# Shaping a minibinder for a flavodoxin-like protein

The target is a flavodoxin-like domain-containing protein from Cellvibrionales, and the sequence used here may be just one domain of it. The binding site spans its last helix, the tail that follows, and a neighboring stretch of strand and loop.

Target sequence: MKKLSIVYHTQSKSTEKLANYIYEGCLKENSVETHLLLAAEADSSTLLSSNGVIFGTPENFGYMSGALKDFFDRTFYQVEEKNINIPYCTFVSAGNDGTGAVTSIERIVKGYPLIKVAEPLIISGKQVNSNKKKCVDFGHGMAAGLALGIY

Starting minibinder, 87 residues: DEEEEEIAREFIKKFLEELLENKYEAIIAKPKFFKKKKYFRLSEKGKEILKFFREGVLRASFDSEKGVFIFKLIDKEKIEKLRKFLQ

Backbone model:
């Protein structure tokens, strides 16, 4: 059974809600075991045991959250030399346009044995409820590809 | 069953044609990821295509707004292997 991990941080209800909608979408694939984890609860074994990963963060000061950055700080040297290509994608709860958070994540992840499989999902924190379908479809697309065995 | 195999064969043929026409990108259109998934996974042709993803010949991504998967040919030297497979 394929394992999909959502590794995210939240400081507000908007990011938490966004993560839960994505999780709901992932759960539409019964053949994929999806885990929703706070970044503080995840470590390098989370990456190494997963067939796919979704990173999530609010946009804080044009950057990713400190908690997600800490996850990368704790895991990089434990996975960088592994011969793995784990599919990943990202979501951002934007206070502005979210691009700073995206850029900060993608810059770090280039050094990881991870493969980007979708453009980032950026949702304004105020518009999470009205974008539920988009968030659910994002999670579903990630899980569906894993279930198919194409990434 | 034979109907499912024919559906999968036609799907894979269209997939390869789109891949070649779009300079090694293909888009698998809606609706819903699920309907195409079943026929793809269960067919003999679909199983052989999945091997190409595992071998790194093909790479996939998704666009959730368009509701599609996007496929790229990564190892262009193996394009004849892909063409022979579908003949």
């Amino acid at each position: 059974m394929k394992k999909l991990s959502i590794v995210y941080h939240t400081q507000s209800k908007s990011t938490e809600k966004l993560a839960n909608y994505i999780y709901e979408g992932c759960l539409k694939e019964n053949s994929v075991e999806t885990h929703l984890l706070l970044a503080a609860e995840a470590d390098s074994s989370t990456l190494l045991s997963s067939n796919g990963v979704i990173f999530g963060t609010p946009e804080n000061f044009g950057y990713m959250s400190g908690a997600l950055k800490d996850f990368f700080d704790r895991t990089f040297y434990q996975v960088e030399e592994k011969n793995i290509n784990i599919p990943y994608c990202t979501f951002v709860s934007a206070g502005n346009d979210g691009t700073g958070a995206v850029t900060s994540i993608e810059r770090i992840v280039k050094g990881y044995p991870l493969i980007k499989v979708a453009e980032p999902l950026i949702i304004s924190g105020k518009q999470v409820n009205s974008n539920k379908k988009k968030c659910v479809d994002f999670g579903h697309g990630m899980a569906a590809g894993l279930a198919l065995g194409i990434y | 069953d034979e109907e499912e195999e024919e559906i999968a064969r036609e799907f894979i043929k269209k997939f390869l044609e789109e891949l070649l026409e779009n300079k090694y990108e293909a888009i698998i259109a809606k609706p819903k990821f699920f309907k195409k998934k079943k026929y793809f996974r269960l067919s003999e042709k679909g199983k052989e295509i999945l091997k190409f993803f595992r071998e790194g010949v093909l790479r996939a991504s998704f666009d959730s707004e368009k509701g599609v998967f996007i496929f790229k040919l990564i190892d262009k030297e193996k394009i004849e292997k892909l063409r022979k497979f579908l003949q």

All structures here are computed, and whether a change helps or hurts binding is predicted, never checked by measurement. Each candidate makes substitutions in the binder and is compared with the baseline, the best design so far.

## 1. K37R and A60I

Binder Lys37, in helix 2, forms a salt bridge with target Glu29 and touches Leu148. Binder Ala60, in strand 2, rests against target Ile150. What happens when both grow?

Prediction: The candidate is far inferior by the score, and the model cannot place it reliably. Arginine keeps the charge, so size or shape is the likelier problem, at either position.

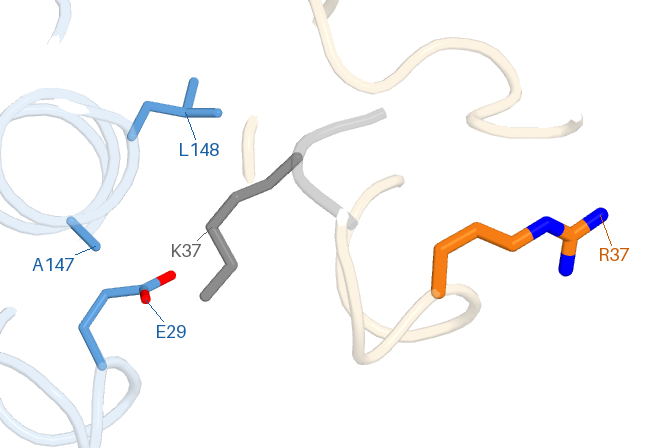
K37R overlaid on the earlier pose near target Glu29, Ala147 and Leu148, with the old side chain gray, the new one orange and target residues blue. Each close-up shows one of several predicted models, with close polar atoms joined by dashes; the text goes by what most predictions agree on, which may be fewer bonds.

## 2. F34L and F69I

Binder Phe34, in helix 2, meets target His140. Binder Phe69, in strand 3, covers target Ala144, Gly145, Leu148, Ile150 and Tyr151. Can aliphatic side chains replace these rings?

Prediction: Binding is much less likely, by the model, and no dependable pose emerges. The smaller side chains may leave gaps, though neither is tested alone.

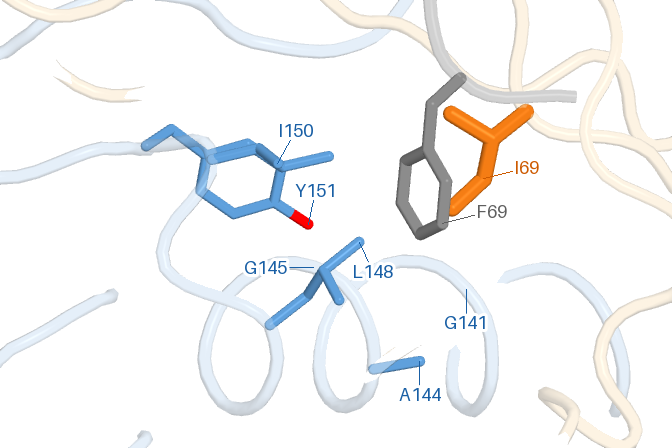
F69I with target Gly141, Ala144, Gly145, Leu148, Ile150 and Tyr151.

## 3. S61M and F62Y

In binder strand 2, Ser61 touches target Val117. Binder Phe62 makes a backbone hydrogen bond to Val117 and lies among target Cys89, Ala118, Phe138, Gly141, Met142 and Tyr151. How do a longer side chain and an added hydroxyl fare?

Prediction: This pair is superior by the score and becomes the baseline. Met61 reaches target Val117 and Ala118, while Tyr62 keeps the backbone bond but otherwise touches only Gly141. Binder Ala60 gains target Tyr151, and binder Ser64 loses target Asp137. Methionine's nonpolar reach may help, but the effects are mixed here.

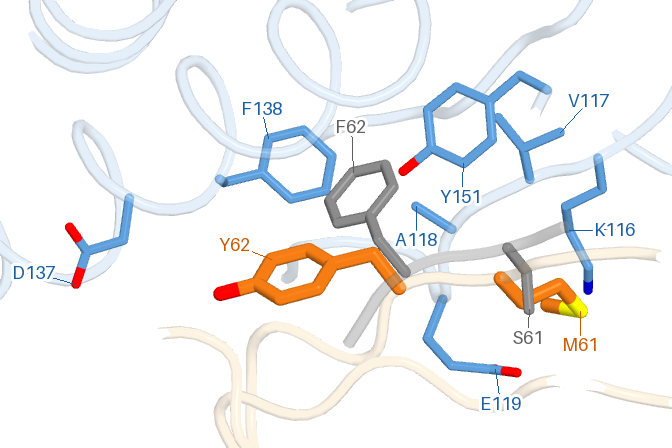
S61M and F62Y with target Lys116 through Glu119, Asp137, Phe138 and Tyr151.

## 4. M61S

Binder Met61 lies over target Val117 and Ala118. What if it returns to serine while Tyr62 stays?

Prediction: The model finds this candidate far less likely to bind. Ser61 holds no lasting contact, and binder Arg41 loses a hydrogen bond to the backbone of target Ala147. Methionine therefore matters alongside Tyr62, probably because serine is too short and polar to cover this patch.

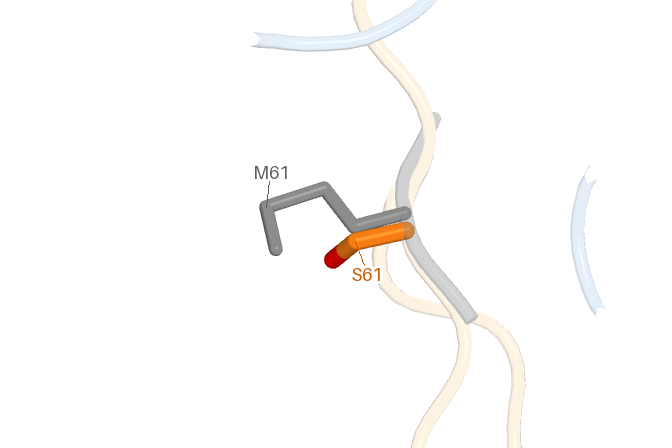
M61S in superimposed binders, with no target residue near enough to draw.

## 5. L50F

Binder Leu50, in helix 3, sits against Gly149 in the target's tail. Is there room for a ring?

Prediction: By the score, it is far inferior, with no trustworthy placement on the target. Phenylalanine is also hydrophobic, which suggests that this spot depends on shape as well as greasiness.

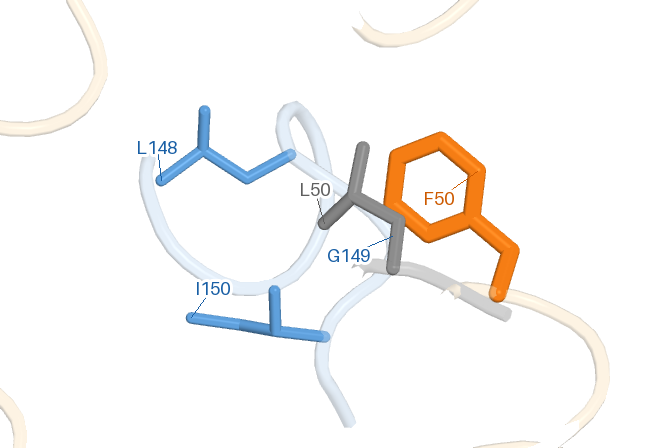
L50F beside target Leu148, Gly149 and Ile150.

## 6. R41S and D63F

Binder Arg41, in helix 2, hydrogen-bonds to the backbone of target Ala147 and leans on Leu148. Binder Asp63, in strand 2, has no regular partner on the target. What comes of trading both charges away?

Prediction: Binding becomes much less likely in the model, which finds no convincing pose. Serine probably cannot span arginine's distance to the target helix, though the new phenylalanine could also be responsible.

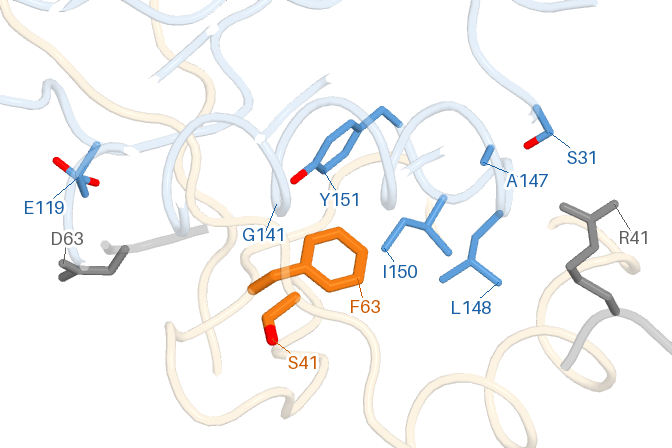
R41S and D63F overlaid on the earlier pose, with target residues including Glu119, Ala147 and Leu148.

## 7. F53L and Y62W

Binder Phe53, in helix 3, touches target Ile150. Binder Tyr62 bonds to the backbone of target Val117 and contacts Gly141. What if the first shrinks and the second grows?

Prediction: The result is inferior by the score. Leu53 still meets target Ile150, and Trp62 keeps the old contacts while adding Ala118 and a hydrogen bond to the Phe138 backbone. Binder Ala60 loses target Tyr151, but the contacts offer no clear explanation.

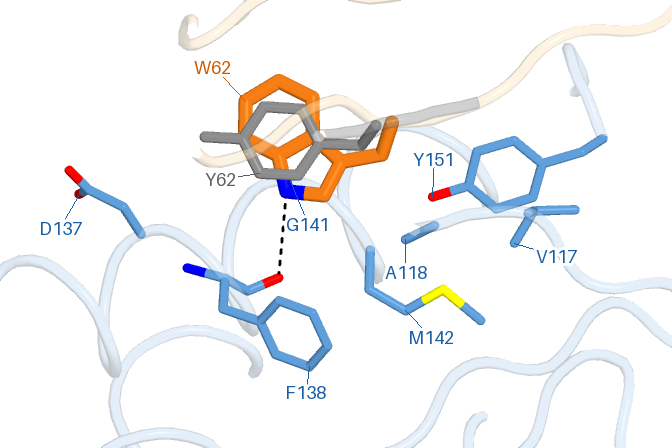
Y62W among target Val117, Ala118, Asp137, Phe138, Gly141, Met142 and Tyr151.

## 8. F11Y

Binder Phe11, in helix 1, makes no consistent contact with the target. Does a hydroxyl here matter?

Prediction: The candidate is less likely to bind, by the model. Tyr11 also stays off the target, yet binder Arg41 loses its hold on target Ala147 and Leu148. The hydroxyl may disturb the binder's own packing and so shift helix 2.

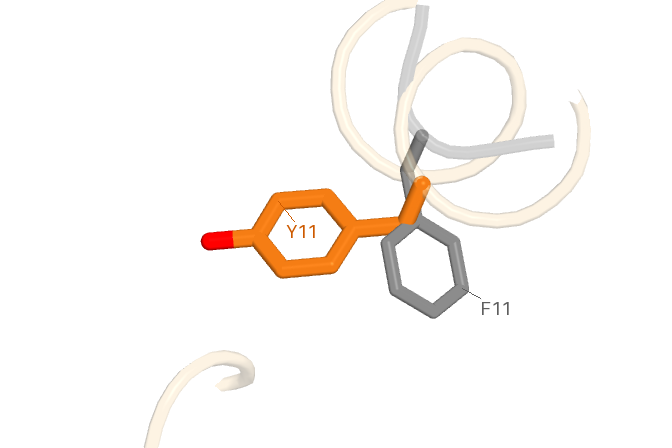
F11Y in superimposed binders, with no target residue within drawing range.

## 9. R41F and Y62R

Binder Arg41 engages target Ala147 and Leu148, while binder Tyr62 engages target Val117 and Gly141. Can a charge and a ring change places?

Prediction: The score marks this as far inferior. Arg62 keeps the old contacts and adds target Ala118, but Phe41 finds no stable partner and binder Lys37 loses target Leu148. A phenyl ring cannot donate arginine's hydrogen bond, which may account for part of the drop.

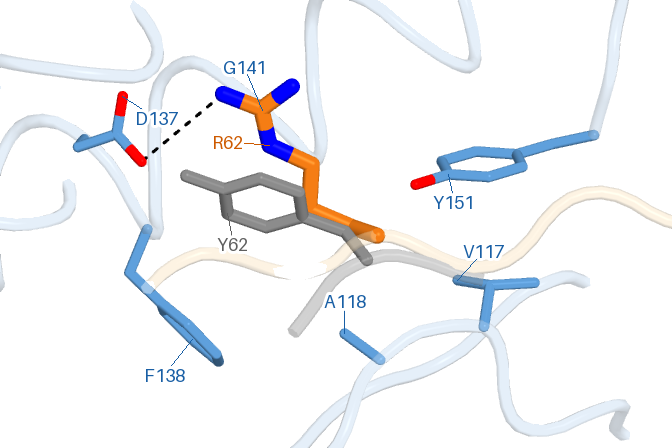
Y62R with target Val117, Ala118, Asp137, Phe138, Gly141 and Tyr151.

## 10. L50G

Binder Leu50 touches target Gly149. What follows from removing its side chain?

Prediction: Modelled binding is far less likely, and the pose becomes uncertain. Glycine offers little packing surface and can loosen a helix. Together with L50F, this suggests a need for something close to leucine's shape.

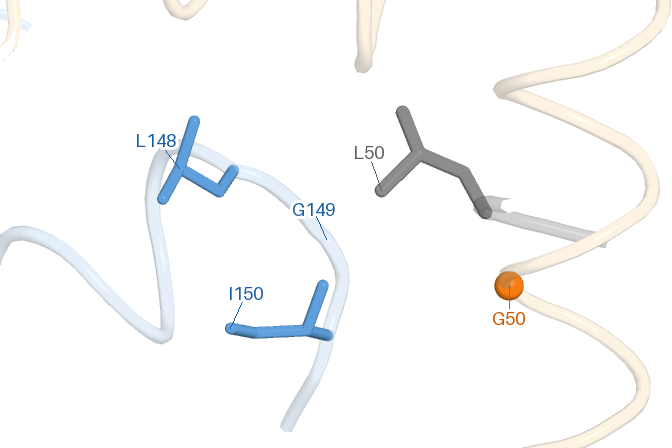
L50G next to target Leu148, Gly149 and Ile150.

## 11. A60L

Binder Ala60 now touches target Ile150 and Tyr151. How does a larger hydrophobic side chain suit these neighbors?

Prediction: It is far inferior by the score, without a reliable docking position. The space probably fits little more than a methyl group, which would also agree with the earlier candidate carrying A60I.

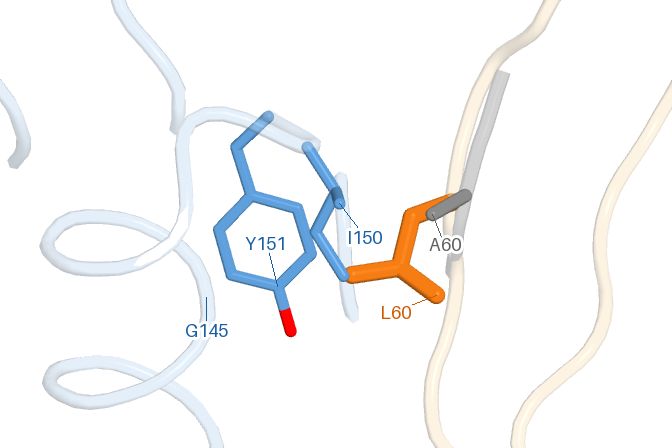
A60L overlaid on the earlier pose near target Gly145, Ile150 and Tyr151.

## 12. F40M and S64D

Binder Phe40, in helix 2, only grazes target Leu148. Binder Ser64, in a loop, touches target Phe138. What do a flexible chain and a new acid bring?

Prediction: The model rates binding much less likely and settles on no clear pose. Asp64 might be repelled by nearby target Asp137, or the binder might need the Phe40 ring for its own fold.

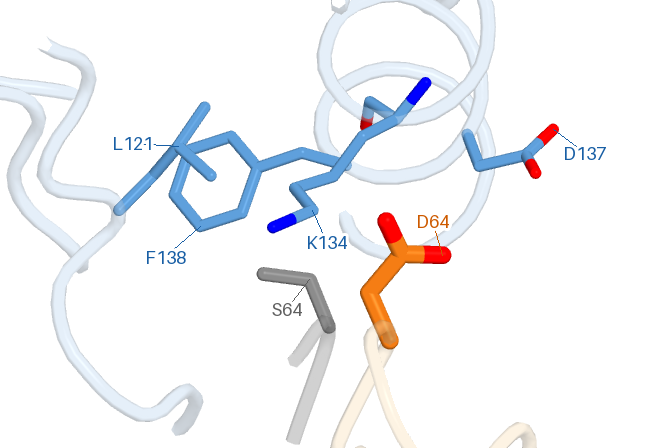
S64D overlaid on the earlier pose near target Leu121, Lys134, Asp137 and Phe138.

## 13. F34Y and Y62F

Binder Phe34 lies against target His140 and Ala144, and binder Tyr62 meets target Val117 and Gly141. What if the hydroxyl moves from one ring to the other?

Prediction: This candidate is far inferior by the score. Phe62 keeps the same contacts, whereas Tyr34 no longer stays on the target and binder Arg41 loses target Leu148. That points toward position 34, without isolating it.

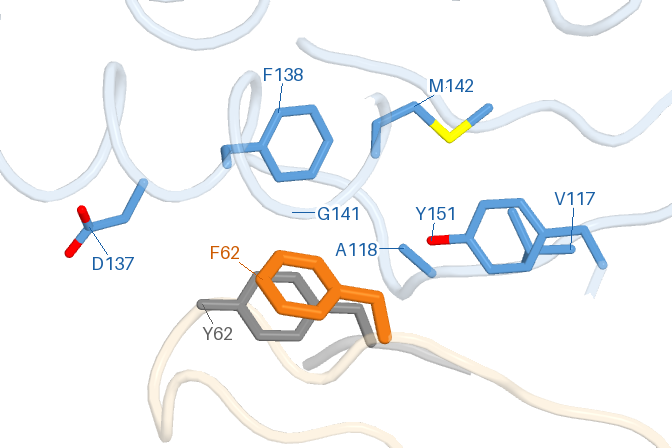
Y62F with target Val117, Ala118, Asp137, Phe138, Gly141, Met142 and Tyr151.

## 14. F53N and Y62K

Binder Phe53 covers target Ile150, and binder Tyr62 sits by target Val117 and Gly141. Can polar side chains serve in both places?

Prediction: By the model, binding is far less likely, and no pose is credible. Asparagine and lysine may both be poor partners for these nonpolar surfaces, but their separate costs are unknown.

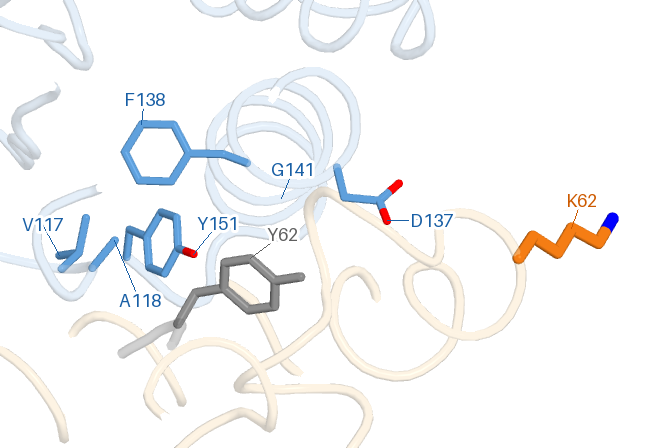
Y62K overlaid on the earlier pose, with target residues including Val117, Asp137, Phe138 and Gly141.

## 15. Y62I and S64G

Binder Tyr62 pairs with the backbone of target Val117 and touches Gly141, while binder Ser64 meets target Phe138. How do a branched side chain and a more flexible loop perform?

Prediction: They are far inferior by the score, and the binder's position is unresolved. Isoleucine may fill the ring's space poorly, or glycine may slacken the loop.

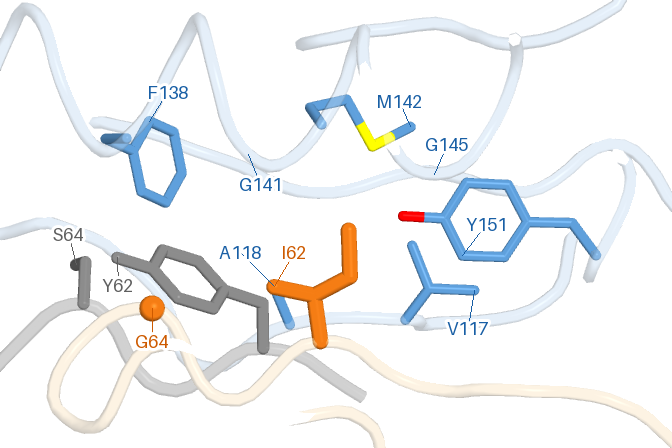
Y62I and S64G with target residues including Val117, Ala118, Phe138 and Gly141.

## 16. P31D

Binder Pro31, in helix 2, has no persistent contact with the target. What does an aspartate do here?

Prediction: The model finds it much more likely to bind, making it the new baseline. Binder Phe34 gains target Gly141, and binder Lys37 moves from target Leu148 to Ala144. Binder Ser64 loses target Phe138, and binder Phe69 loses target Ile150.

Asp31 lies near target Asp137, and binder Lys30 near target Lys133. These like-charge pairs do not explain the gain. Replacing rigid proline may instead let helix 2 settle differently against the target.

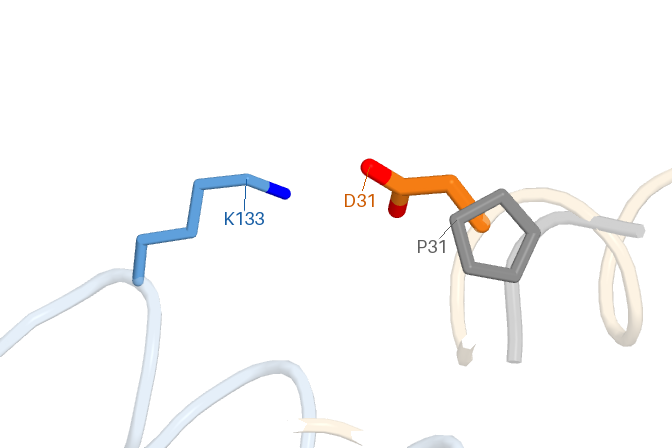
P31D near target Lys133.

## 17. L50I

In this baseline, binder Leu50 rests on target Leu148. Is its isomer interchangeable with it?

Prediction: Isoleucine is far inferior by the score, merely brushing target Leu148, Gly149 and Ile150. Binder Phe34 and Lys37 lose their newly gained contacts, although binder Tyr62 and Ser64 regain target Gly141 and Phe138, respectively. Since larger, smaller and differently branched residues all fall behind, leucine's particular shape seems to matter.

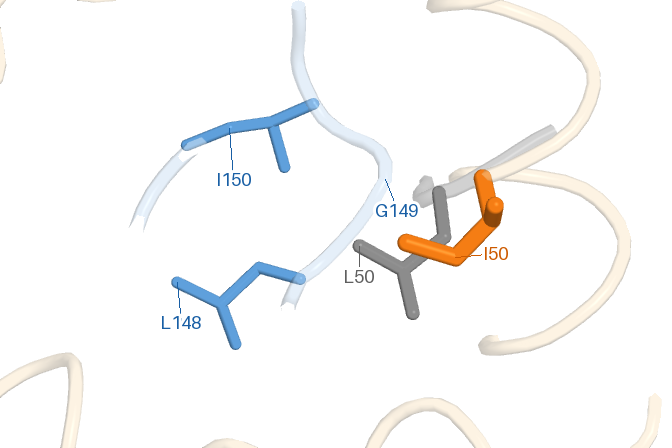
L50I alongside target Leu148, Gly149 and Ile150.

## 18. Y62I

Binder Tyr62 now makes backbone hydrogen bonds with target Val117 and Glu119 and contacts Ala118 and Phe138. How does isoleucine fare on its own?

Prediction: Binding is far less likely, by the model, with no secure pose. Isoleucine generally suits strands, so the cost probably comes from side-chain fit, its short branch being unable to stand in for the ring.

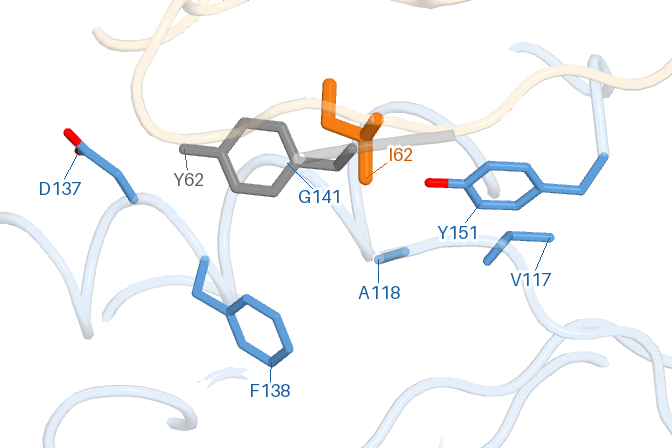
Y62I with target Val117, Ala118, Asp137, Phe138, Gly141 and Tyr151.

## What the predictions favor

The best design is candidate 16, which carries P31D, S61M and F62Y. It is far superior to the start by the score, and its interface is predicted with confidence.

Final sequence: DEEEEEIAREFIKKFLEELLENKYEAIIAKDKFFKKKKYFRLSEKGKEILKFFREGVLRAMYDSEKGVFIFKLIDKEKIEKLRKFLQ

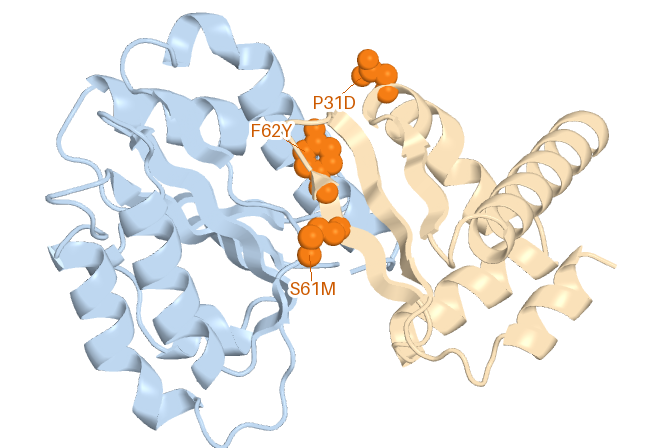
The final complex, with the target pale blue, the binder pale orange and side chains that differ from the start as orange spheres.

Along target Lys116 to Glu119, the predictions favor a binder strand that pairs through its backbone, with a long nonpolar methionine at 61 and a ring at 62. Tyrosine is retained there, though its advantage over phenylalanine is never isolated.

Around target Leu148, Ile150 and Tyr151, they favor closely fitted hydrophobic groups: leucine at binder position 50 and a small alanine at 60, accompanied by binder Phe33, Phe40, Phe53 and Phe71.

On the target's last helix, the best design places rings at binder positions 34 and 69, with Arg41 reaching the backbone of target Ala147. Binder Lys30, Lys37 and Glu65 form salt bridges with target Asp137, Glu29 and Lys134, respectively. Aspartate is favored over proline at binder position 31, despite the neighboring like charge.

The clearest things to avoid in the binder, according to these predictions, are reshaping Leu50, enlarging Ala60, shortening Met61 to serine, putting isoleucine at 62 and adding a hydroxyl to Phe11, even though it lies off the interface.